The binder in this study covered a patchwork surface: a short strand, the loop that follows it, a second loop from the middle of the chain, and an acidic helix and tail at the C-terminus. That surface belongs to a transcriptional coactivator p15 (PC4) C-terminal domain-containing protein from Desulfobacca acetoxidans.

The target sequence: MVKDHDIQVGEVVKSARQTLRFSLRIFKGTKFIDIRTFSPLTEGGEPKPTAKGVSVPPHLWPEFRKVLARVDKALCEQKWLDEEDLCGDEG

The starting binder, an antibody Fv: VH: EVQLVESGGGLIQPGGSLRLSCAASGLILSENVMHWVRQAPGKGLEWVSVLIQIRNKSYADSVKGRFTISRNNSKNTLYLQMNSLRAEDTAIYYCARTLPTLGLSWGQGTLVTVSS VL: DIQMTQSPSSVSASVGDRVTITCRASQGIGKDLAWYQQKPGKAPQLLIYAASNLQSGVPPRFSGSGSGTDFTLTITSLQPEDFASYYCQQLDDSGILTFGGGTKVEIK

A model of the two together, with the target as the first chain:
């Protein structure tokens, strides 16, 4: 029996207070990649997950990555981002 | 263990330039909201700048147009480029990280003295 | 712009005394207030986050309270190591930090 598990992989800063967290989770024996907004509580303490997120089964991840690469191209074609934004080290 | 180590401070004449560095270990800078905060001798704490995201930076009015916050992700280092320095910029400069609980974790600071 | 008004600016006290420091925000900030201790020649250290939560390793003689605009840091039974400067701090939604003017706690 595999116990519930949560491995934080990384975060993207959304705002001064919120992050988008990437995690590998096991919940009731089911493995998934969770991509979810985390927000601080008004009472303090550790940030908590919000309802805004997506869970991706691990076996779908290879195709998910391919589609994400096409998103990069689409962003540049629509001029929402420059290619420099996608490759830059500056914050 | 998370550490923030500032460097690059020193004595500079008015009108000069310095670049401060904040080397981070135990955390990934691009995943954190980072600040510069300064403290003039014998005075209180003054916020200088924040780096939230690649195109989301803010500056105190007293330094706008003269100071630039930036980072190098591959070196995991935060920078403060300070141009057109004035005597009132004399201070200890700290880099600080916003914790998940929204308090700050601080480096030890680096002293900048602007004097003839 | 949120302004933080901290009082008193200094206090003379003896070991064993109770010390109370206040911060007032110019507008409501909920419980988004932190307190720091700074000893001479050292960086500030977080004492209290979210108005009333003790940071790990902080002695229980420190406590924080308040919400909205009025906040208090209390030190019960002051110890020799508590003679330091104290600052309150607020972080707004745009990432701007605002600090109180500081309170120096000195030995009487």
């Amino acid at each position: 029996m595999v116990k519930d598990h949560d491995i934080q992989v990384g975060e993207v800063v959304k705002s001064a207070r919120q992050t988008l967290r990437f995690s590998l989770r096991i919940f009731k024996g089911t493995k998934f990649i969770d991509i979810r907004t985390f927000s601080p509580l008004t009472e303090g303490g550790e940030p908590k997950p919000t309802a805004k997120g997506v869970s991706v089964p691990p076996h779908l991840w290879p195709e998910f990555r391919k589609v994400l690469a096409r998103v990069d191209k689409a962003l540049c074609e629509q001029k929402w981002l420059d290619e420099e934004d996608l490759c830059g080290d500056e914050g | 263990e998370v550490q923030l180590v500032e460097s690059g401070g020193g004595l500079i004449q008015p009108g000069g330039s310095l670049r401060l560095s904040c080397a981070a270990s135990g955390l990934i800078l691009s995943e954190n909201v980072m600040h510069w905060v300064r403290q003039a001798p014998g005075k209180g704490l003054e916020w200088v700048s924040v780096l939230i995201q690649i195109r989301n930076k803010s500056y105190a009015d007293s330094v706008k147009g003269r100071f630039t916050i930036s980072r190098n992700n591959s070196k995991n280092t935060l920078y403060l480029q300070m141009n057109s320095l004035r005597a009132e910029d004399t201070a200890i400069y700290y880099c600080a990280r916003t914790l998940p609980t929204l308090g700050l974790s601080w480096g030890q600071g680096t002293l900048v003295t602007v004097s003839s | 712009d949120i302004q933080m008004t901290q009082s008193p600016s200094s206090v003379s006290a003896s070991v064993g005394d109770r010390v109370t420091i206040t911060c007032r925000a110019s507008q409501g900030i909920g419980k988004d207030l932190a307190w720091y201790q700074q000893k001479p020649g050292k960086a500030p250290q977080l004492l209290i986050y979210a108005a009333s939560n003790l940071q790990s390793g902080v002695p229980p003689r420190f406590s924080g309270s308040g919400s909205g605009t009025d906040f208090t840091l209390t030190i019960t039974s002051l110890q020799p190591e508590d003679f330091a400067s104290y600052y309150c701090q607020q972080l707004d939604d745009s990432g701007i930090l605002t600090f109180g003017g500081g309170t120096k706690v000195e030995i009487k």

Every structure and binding outcome here was computed, and none was measured. Residues are numbered sequentially along each chain, and binder residues are marked heavy or light.

At the start, heavy Glu31, Val33 and Gln53 lay along the target's strand, from Gly10 to Val13, while heavy Arg55 formed salt bridges with the target's Asp82 and Asp85. The target's Arg17 met light Asp32, Leu91 and Asp93, as well as heavy Leu102. Each design was built on the best so far, the baseline, and compared with it.

Predicted affinity following heavy I54V turned out about the same. Valine is one carbon smaller than isoleucine, and both rested against the target's Glu90 from this spot in CDR-H2, so the extra carbon apparently mattered little. The baseline kept isoleucine.

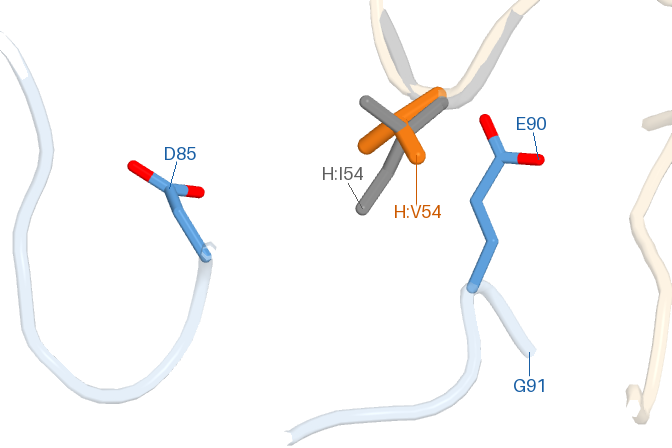
Heavy I54V near target Asp85, Glu90 and Gly91, with the old side chain gray, the new one orange and the target's residues blue. These views use one predicted model apiece and draw its polar contacts as dashes; a bond that most other predictions lack is treated as absent in the text.

The light L91M variant was predicted to gain affinity. This CDR-L3 residue kept its backbone hydrogen bond to the target's Arg17 and now also packed against Ala16, as did heavy Val33. Methionine's longer, unbranched chain probably reached that small nonpolar surface more easily than leucine could. This design became the baseline.

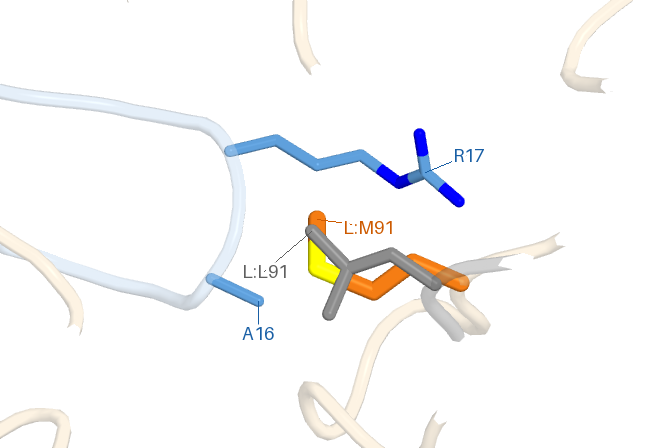
Light L91M beside target Ala16 and Arg17.

With heavy S30Q + heavy I52L + light S94E, the modelled binder held the target more firmly. Heavy 30 and light 94 only grazed the target's Val13 and Ala16, respectively, before and after. Heavy Leu52 kept isoleucine's contact with Ala16 but gave up Ser15, and heavy Val33 left Ala16. These contacts offered no clear reason for the gain, and no single mutation could be credited. All three joined the baseline.

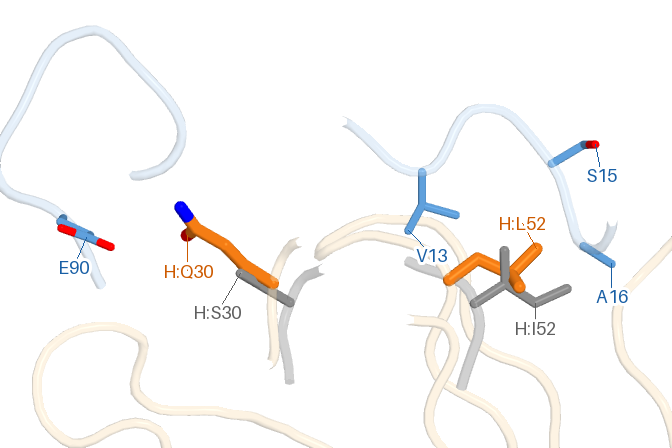
Heavy I52L and S30Q with target Val13, Ser15, Ala16 and Glu90.

Computed affinity after heavy E31D came out lower. In CDR-H1, glutamate had lain across the target's Gly10 and Glu11. Aspartate stayed on Glu11 and hydrogen-bonded to its backbone, but lost Gly10. The charge was the same, so shorter reach was a plausible cause.

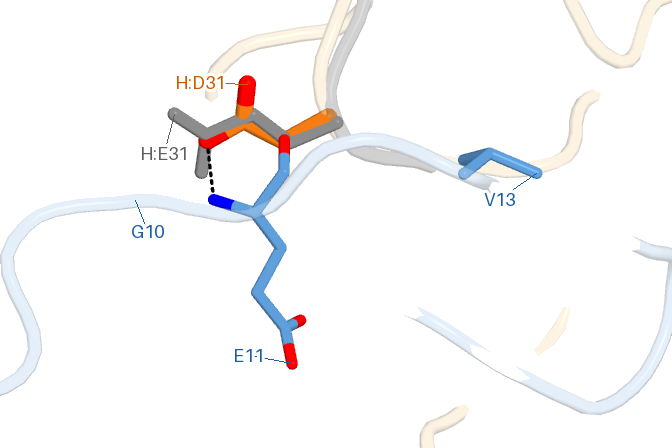
Heavy E31D beside target Gly10, Glu11 and Val13.

The heavy Q30W + heavy L102I + light D32N variant was expected to lose a great deal of affinity. Heavy Trp30 merely skimmed the strand, and heavy Ile102 lost leucine's hold on the target's Arg17 and Pro40. Light Asn32, now uncharged, traded the Arg17 salt bridge for a hydrogen bond to the target's Gly44 backbone. Light Ala50 also found Gly44, but heavy Pro100 and light Asn53 let go of that loop. Losing two partners of Arg17 probably hurt, though the blame could not be divided.

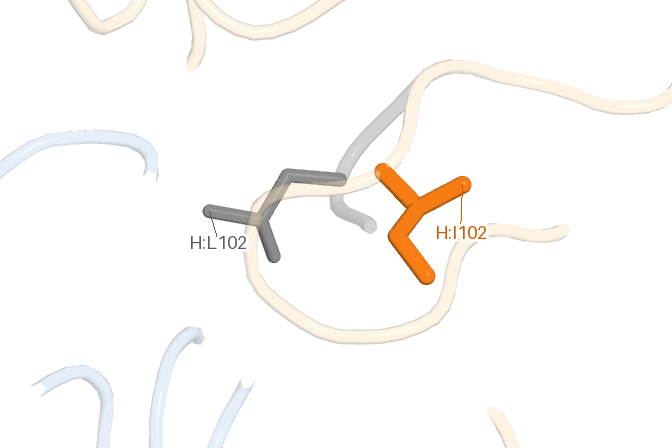
Heavy L102I, with the old binder laid onto the new pose and no target residue close enough to draw.

With light D93Y, the binder gripped the target less firmly in the prediction. Tyrosine packed against the target's Arg17 where aspartate had formed a salt bridge, and the ring seemed a poor substitute for an opposite charge. Heavy Arg55 picked up the target's Leu81, while light Asn53 lost its hydrogen bond to the Glu43 backbone.

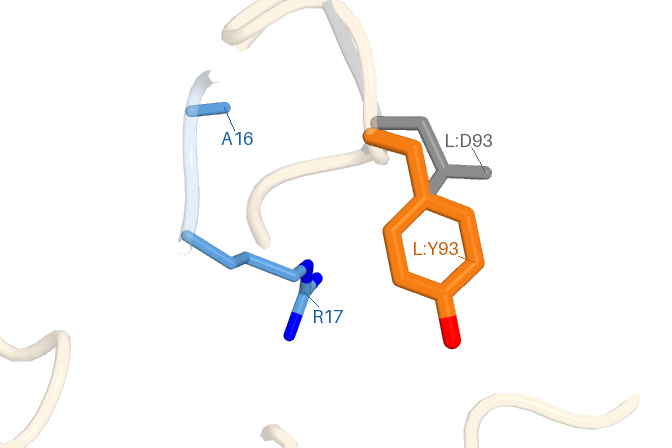
Light D93Y beside target Ala16 and Arg17.

Predicted affinity following light K31E + D32Y + D93A was lower. Both salt bridges to the target's Arg17 disappeared: light Tyr32 only leaned on it, and light Ala93 hardly reached it. Light Glu31 sat against the target's Glu43, bringing like charges together, and the light Asn53 hydrogen bond went again. Any of these changes could have contributed.

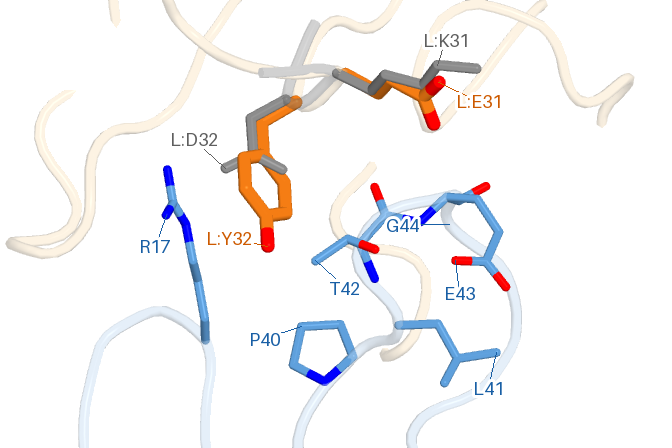
Light D32Y and K31E near target Arg17 and the loop from Pro40 to Gly44.

The light D93P variant lost affinity in the model. Proline just brushed the target's Ala16 and Arg17, and new contacts from heavy Ile54 to the target's Asp85 and Glu90 did not compensate. Proline also constrains the backbone, but the missing charge was a simpler explanation that covered tyrosine too.

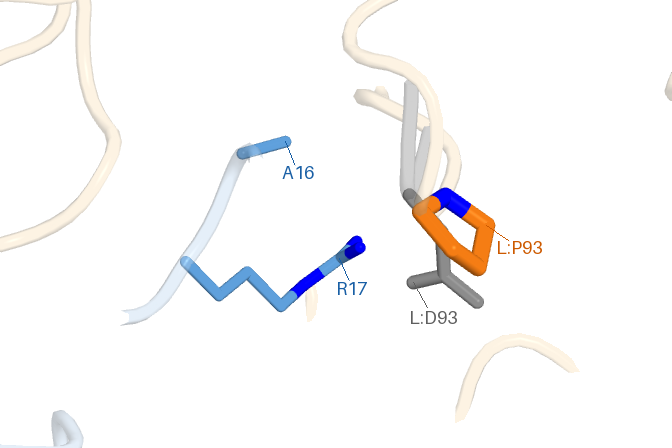
Light D93P beside target Ala16 and Arg17.

With heavy Q53D + heavy R55A + light D93Y, the predicted hold was far weaker, and the binder could not be placed reliably. In the baseline, heavy Gln53 had hydrogen-bonded to the backbone of the target's Val13 and Lys14, heavy Arg55 had paired with Asp82 and Asp85, and light Asp93 with Arg17. Light D93Y alone had cost less, suggesting that one or both heavy mutations deepened the loss.

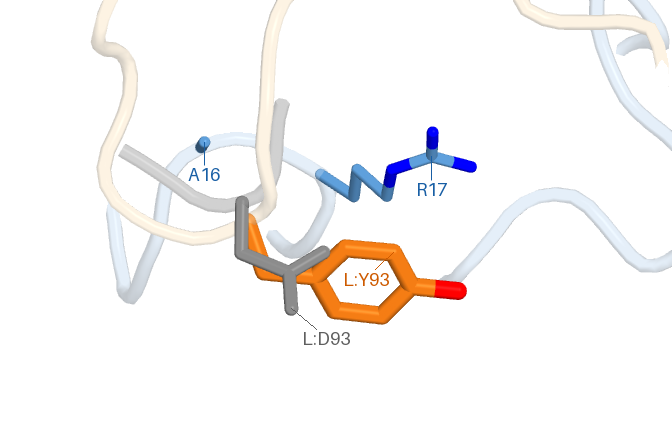
Light D93Y, one of this design's mutations, with target Ala16 and Arg17.

Computed affinity after light D92Y turned out much lower. No dependable pose emerged, although the aspartate had made only glancing contact with the target's Ala16 and Arg17, too little to explain the result. It may have supported the shape of CDR-L3 or added useful negative charge near Arg17, or tyrosine may have been too bulky.

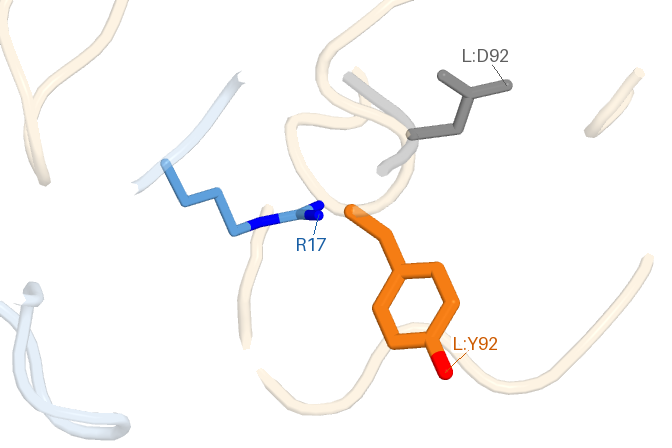
Light D92Y near target Arg17, with the variant laid onto the earlier design's pose.

The heavy L52I + light K31I + light N53T variant was predicted to lose affinity sharply. Heavy Ile52 regained the target's Ser15, heavy Val33 returned to Ala16, and light Ile31 packed against Thr42 and Glu43. Light Thr53, however, could not replace asparagine's hydrogen bond to the Glu43 backbone. Since earlier baselines had carried heavy Ile52, the light mutations looked the likelier culprits, though neither was tested alone.

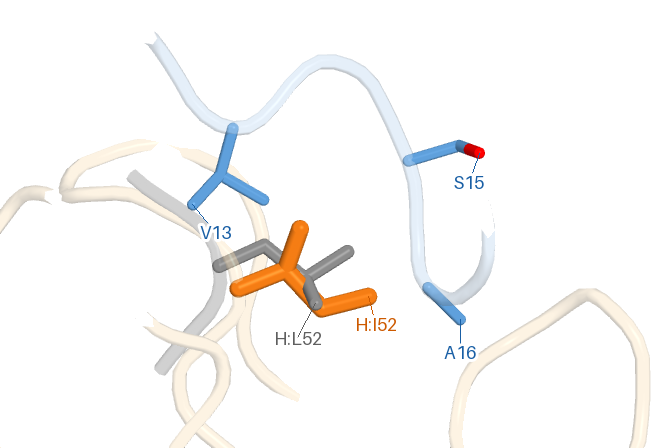
Heavy L52I beside target Val13, Ser15 and Ala16.

With heavy I54L + heavy L102R + light D32L, the modelled binder held on far less firmly, and its position became uncertain. Heavy Ile54 had only grazed the target's Asp85, but the other two sites had both engaged Arg17. Removing an acid there while installing an arginine could have turned attraction into repulsion, although the mutations were not separated.

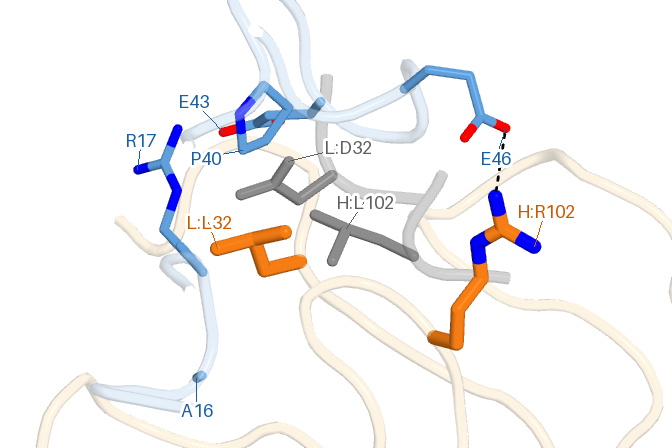
Heavy L102R and light D32L with target Ala16, Arg17, Pro40, Glu43 and Glu46.

Predicted affinity following heavy V33L fell. Valine had packed against the target's Val13, whereas leucine settled on Ala16, and heavy Leu52 shifted from Ala16 to Ser15. The larger side chain seemed to disturb a close fit between small nonpolar groups.

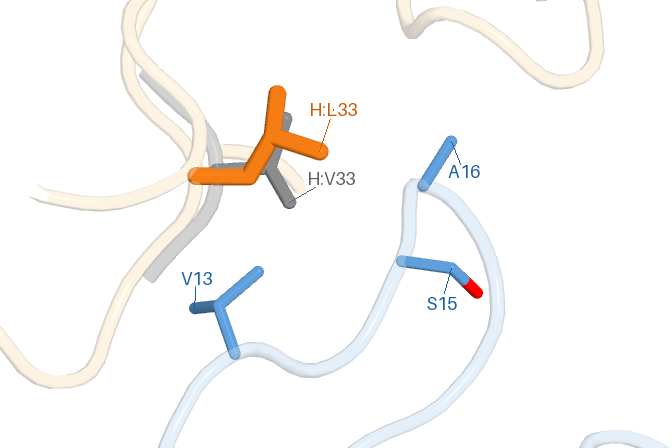
Heavy V33L beside target Val13, Ser15 and Ala16.

The heavy Q53F variant was expected to lose much of its affinity. Phenylalanine packed against the target's Val13, and heavy Ile54 moved onto Asp85, but glutamine's hydrogen bonds to the Val13 and Lys14 backbone were gone. Covering polar backbone groups with a ring that could not satisfy them was probably costly.

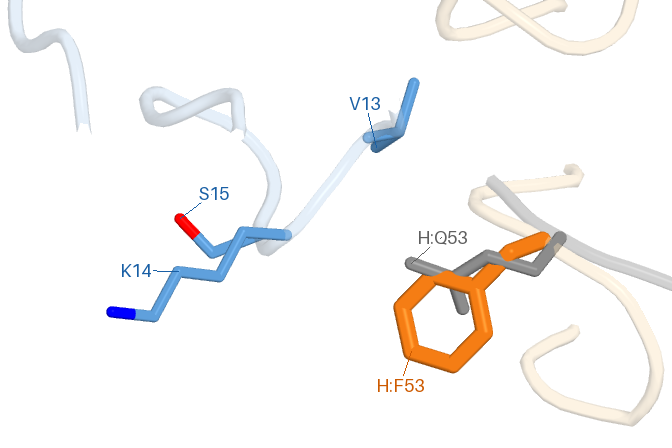
Heavy Q53F beside target Val13, Lys14 and Ser15.

With heavy E31Q, the computed hold was weaker. Glutamine kept the packing on the target's Gly10 and Glu11 and added a hydrogen bond to the Glu11 backbone, so the contacts did not account for the loss. Taken with E31D, this suggested that both glutamate's length and its charge mattered.

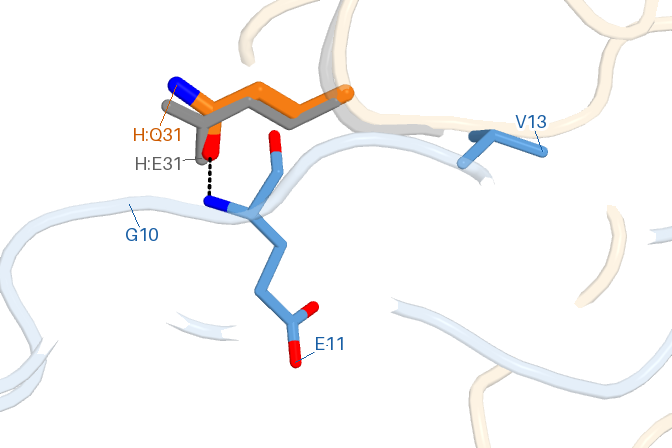
Heavy E31Q beside target Gly10, Glu11 and Val13.

Predicted affinity after heavy L52R dropped steeply, leaving no trustworthy pose. Leucine had rested on the target's Ala16, in a spot that isoleucine had also occupied. A long, charged side chain was presumably hard to bury against that small nonpolar patch.

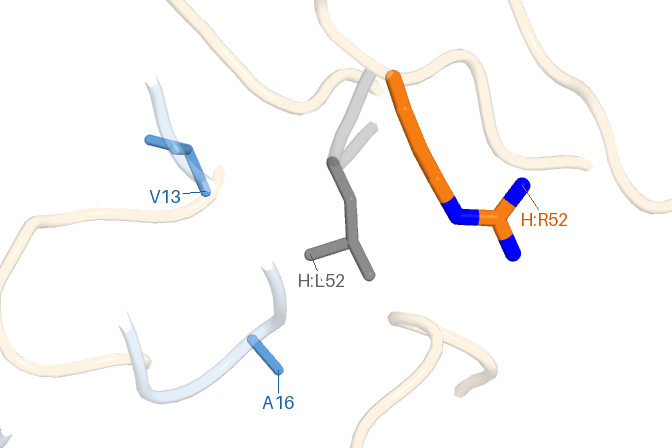
Heavy L52R with target Val13 and Ala16.

The heavy I54R variant was predicted to gain affinity. Where isoleucine had scarcely reached the target's Asp85, arginine formed salt bridges with Glu84 and Asp85 and packed against both, along with Gly91. Heavy Leu52 also picked up the target's Val13, heavy Arg55 reached Leu81, and heavy Ser74 made a backbone hydrogen bond to Asp89. Length and positive charge apparently suited this acidic stretch in a way that isoleucine and valine could not. The mutation was kept.

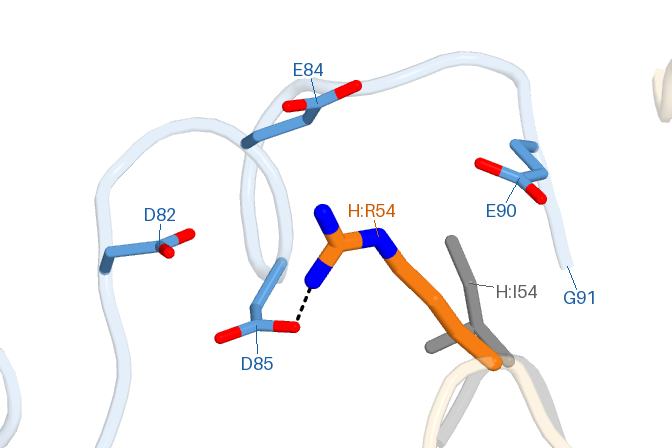
Heavy I54R among target Asp82, Glu84, Asp85, Glu90 and Gly91.

That design was the best overall, with a confidently modelled interface and predicted binding far better than at the start. It carried heavy S30Q + I52L + I54R and light L91M + S94E.

The final sequence: VH: EVQLVESGGGLIQPGGSLRLSCAASGLILQENVMHWVRQAPGKGLEWVSVLLQRRNKSYADSVKGRFTISRNNSKNTLYLQMNSLRAEDTAIYYCARTLPTLGLSWGQGTLVTVSS VL: DIQMTQSPSSVSASVGDRVTITCRASQGIGKDLAWYQQKPGKAPQLLIYAASNLQSGVPPRFSGSGSGTDFTLTITSLQPEDFASYYCQQMDDEGILTFGGGTKVEIK

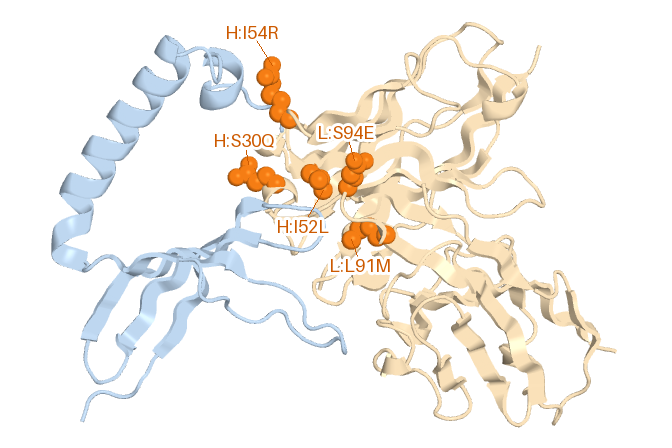
The whole final complex, with the target pale blue, the binder pale orange and the side chains that differ from the start as orange spheres.

For this target, the predictions favored matching two oppositely charged regions. The target's Arg17 called for aspartates at light 32 and 93, with heavy Leu102 alongside and methionine at light 91 reaching Ala16. The target's Asp82, Glu84 and Asp85 called for arginines at heavy 54 and 55. Along the strand and adjoining loop, the models preferred glutamate at heavy 31, compact valine at heavy 33, an aliphatic residue at heavy 52 and hydrogen-bonding glutamine at heavy 53. Heavy Pro100 and Thr101 and light Asn53 met the middle loop, and heavy framework residues Arg71, Asn73 and Ser74 met the tail, though these contacts were not tested individually.

The predictions argued against removing the acids around the target's Arg17, including light Asp92 despite its slight contact. They also disfavored an aromatic ring at heavy 53, a larger side chain at heavy 33, and arginine at heavy 52, where it faced a nonpolar patch with no acid among the position's contacts.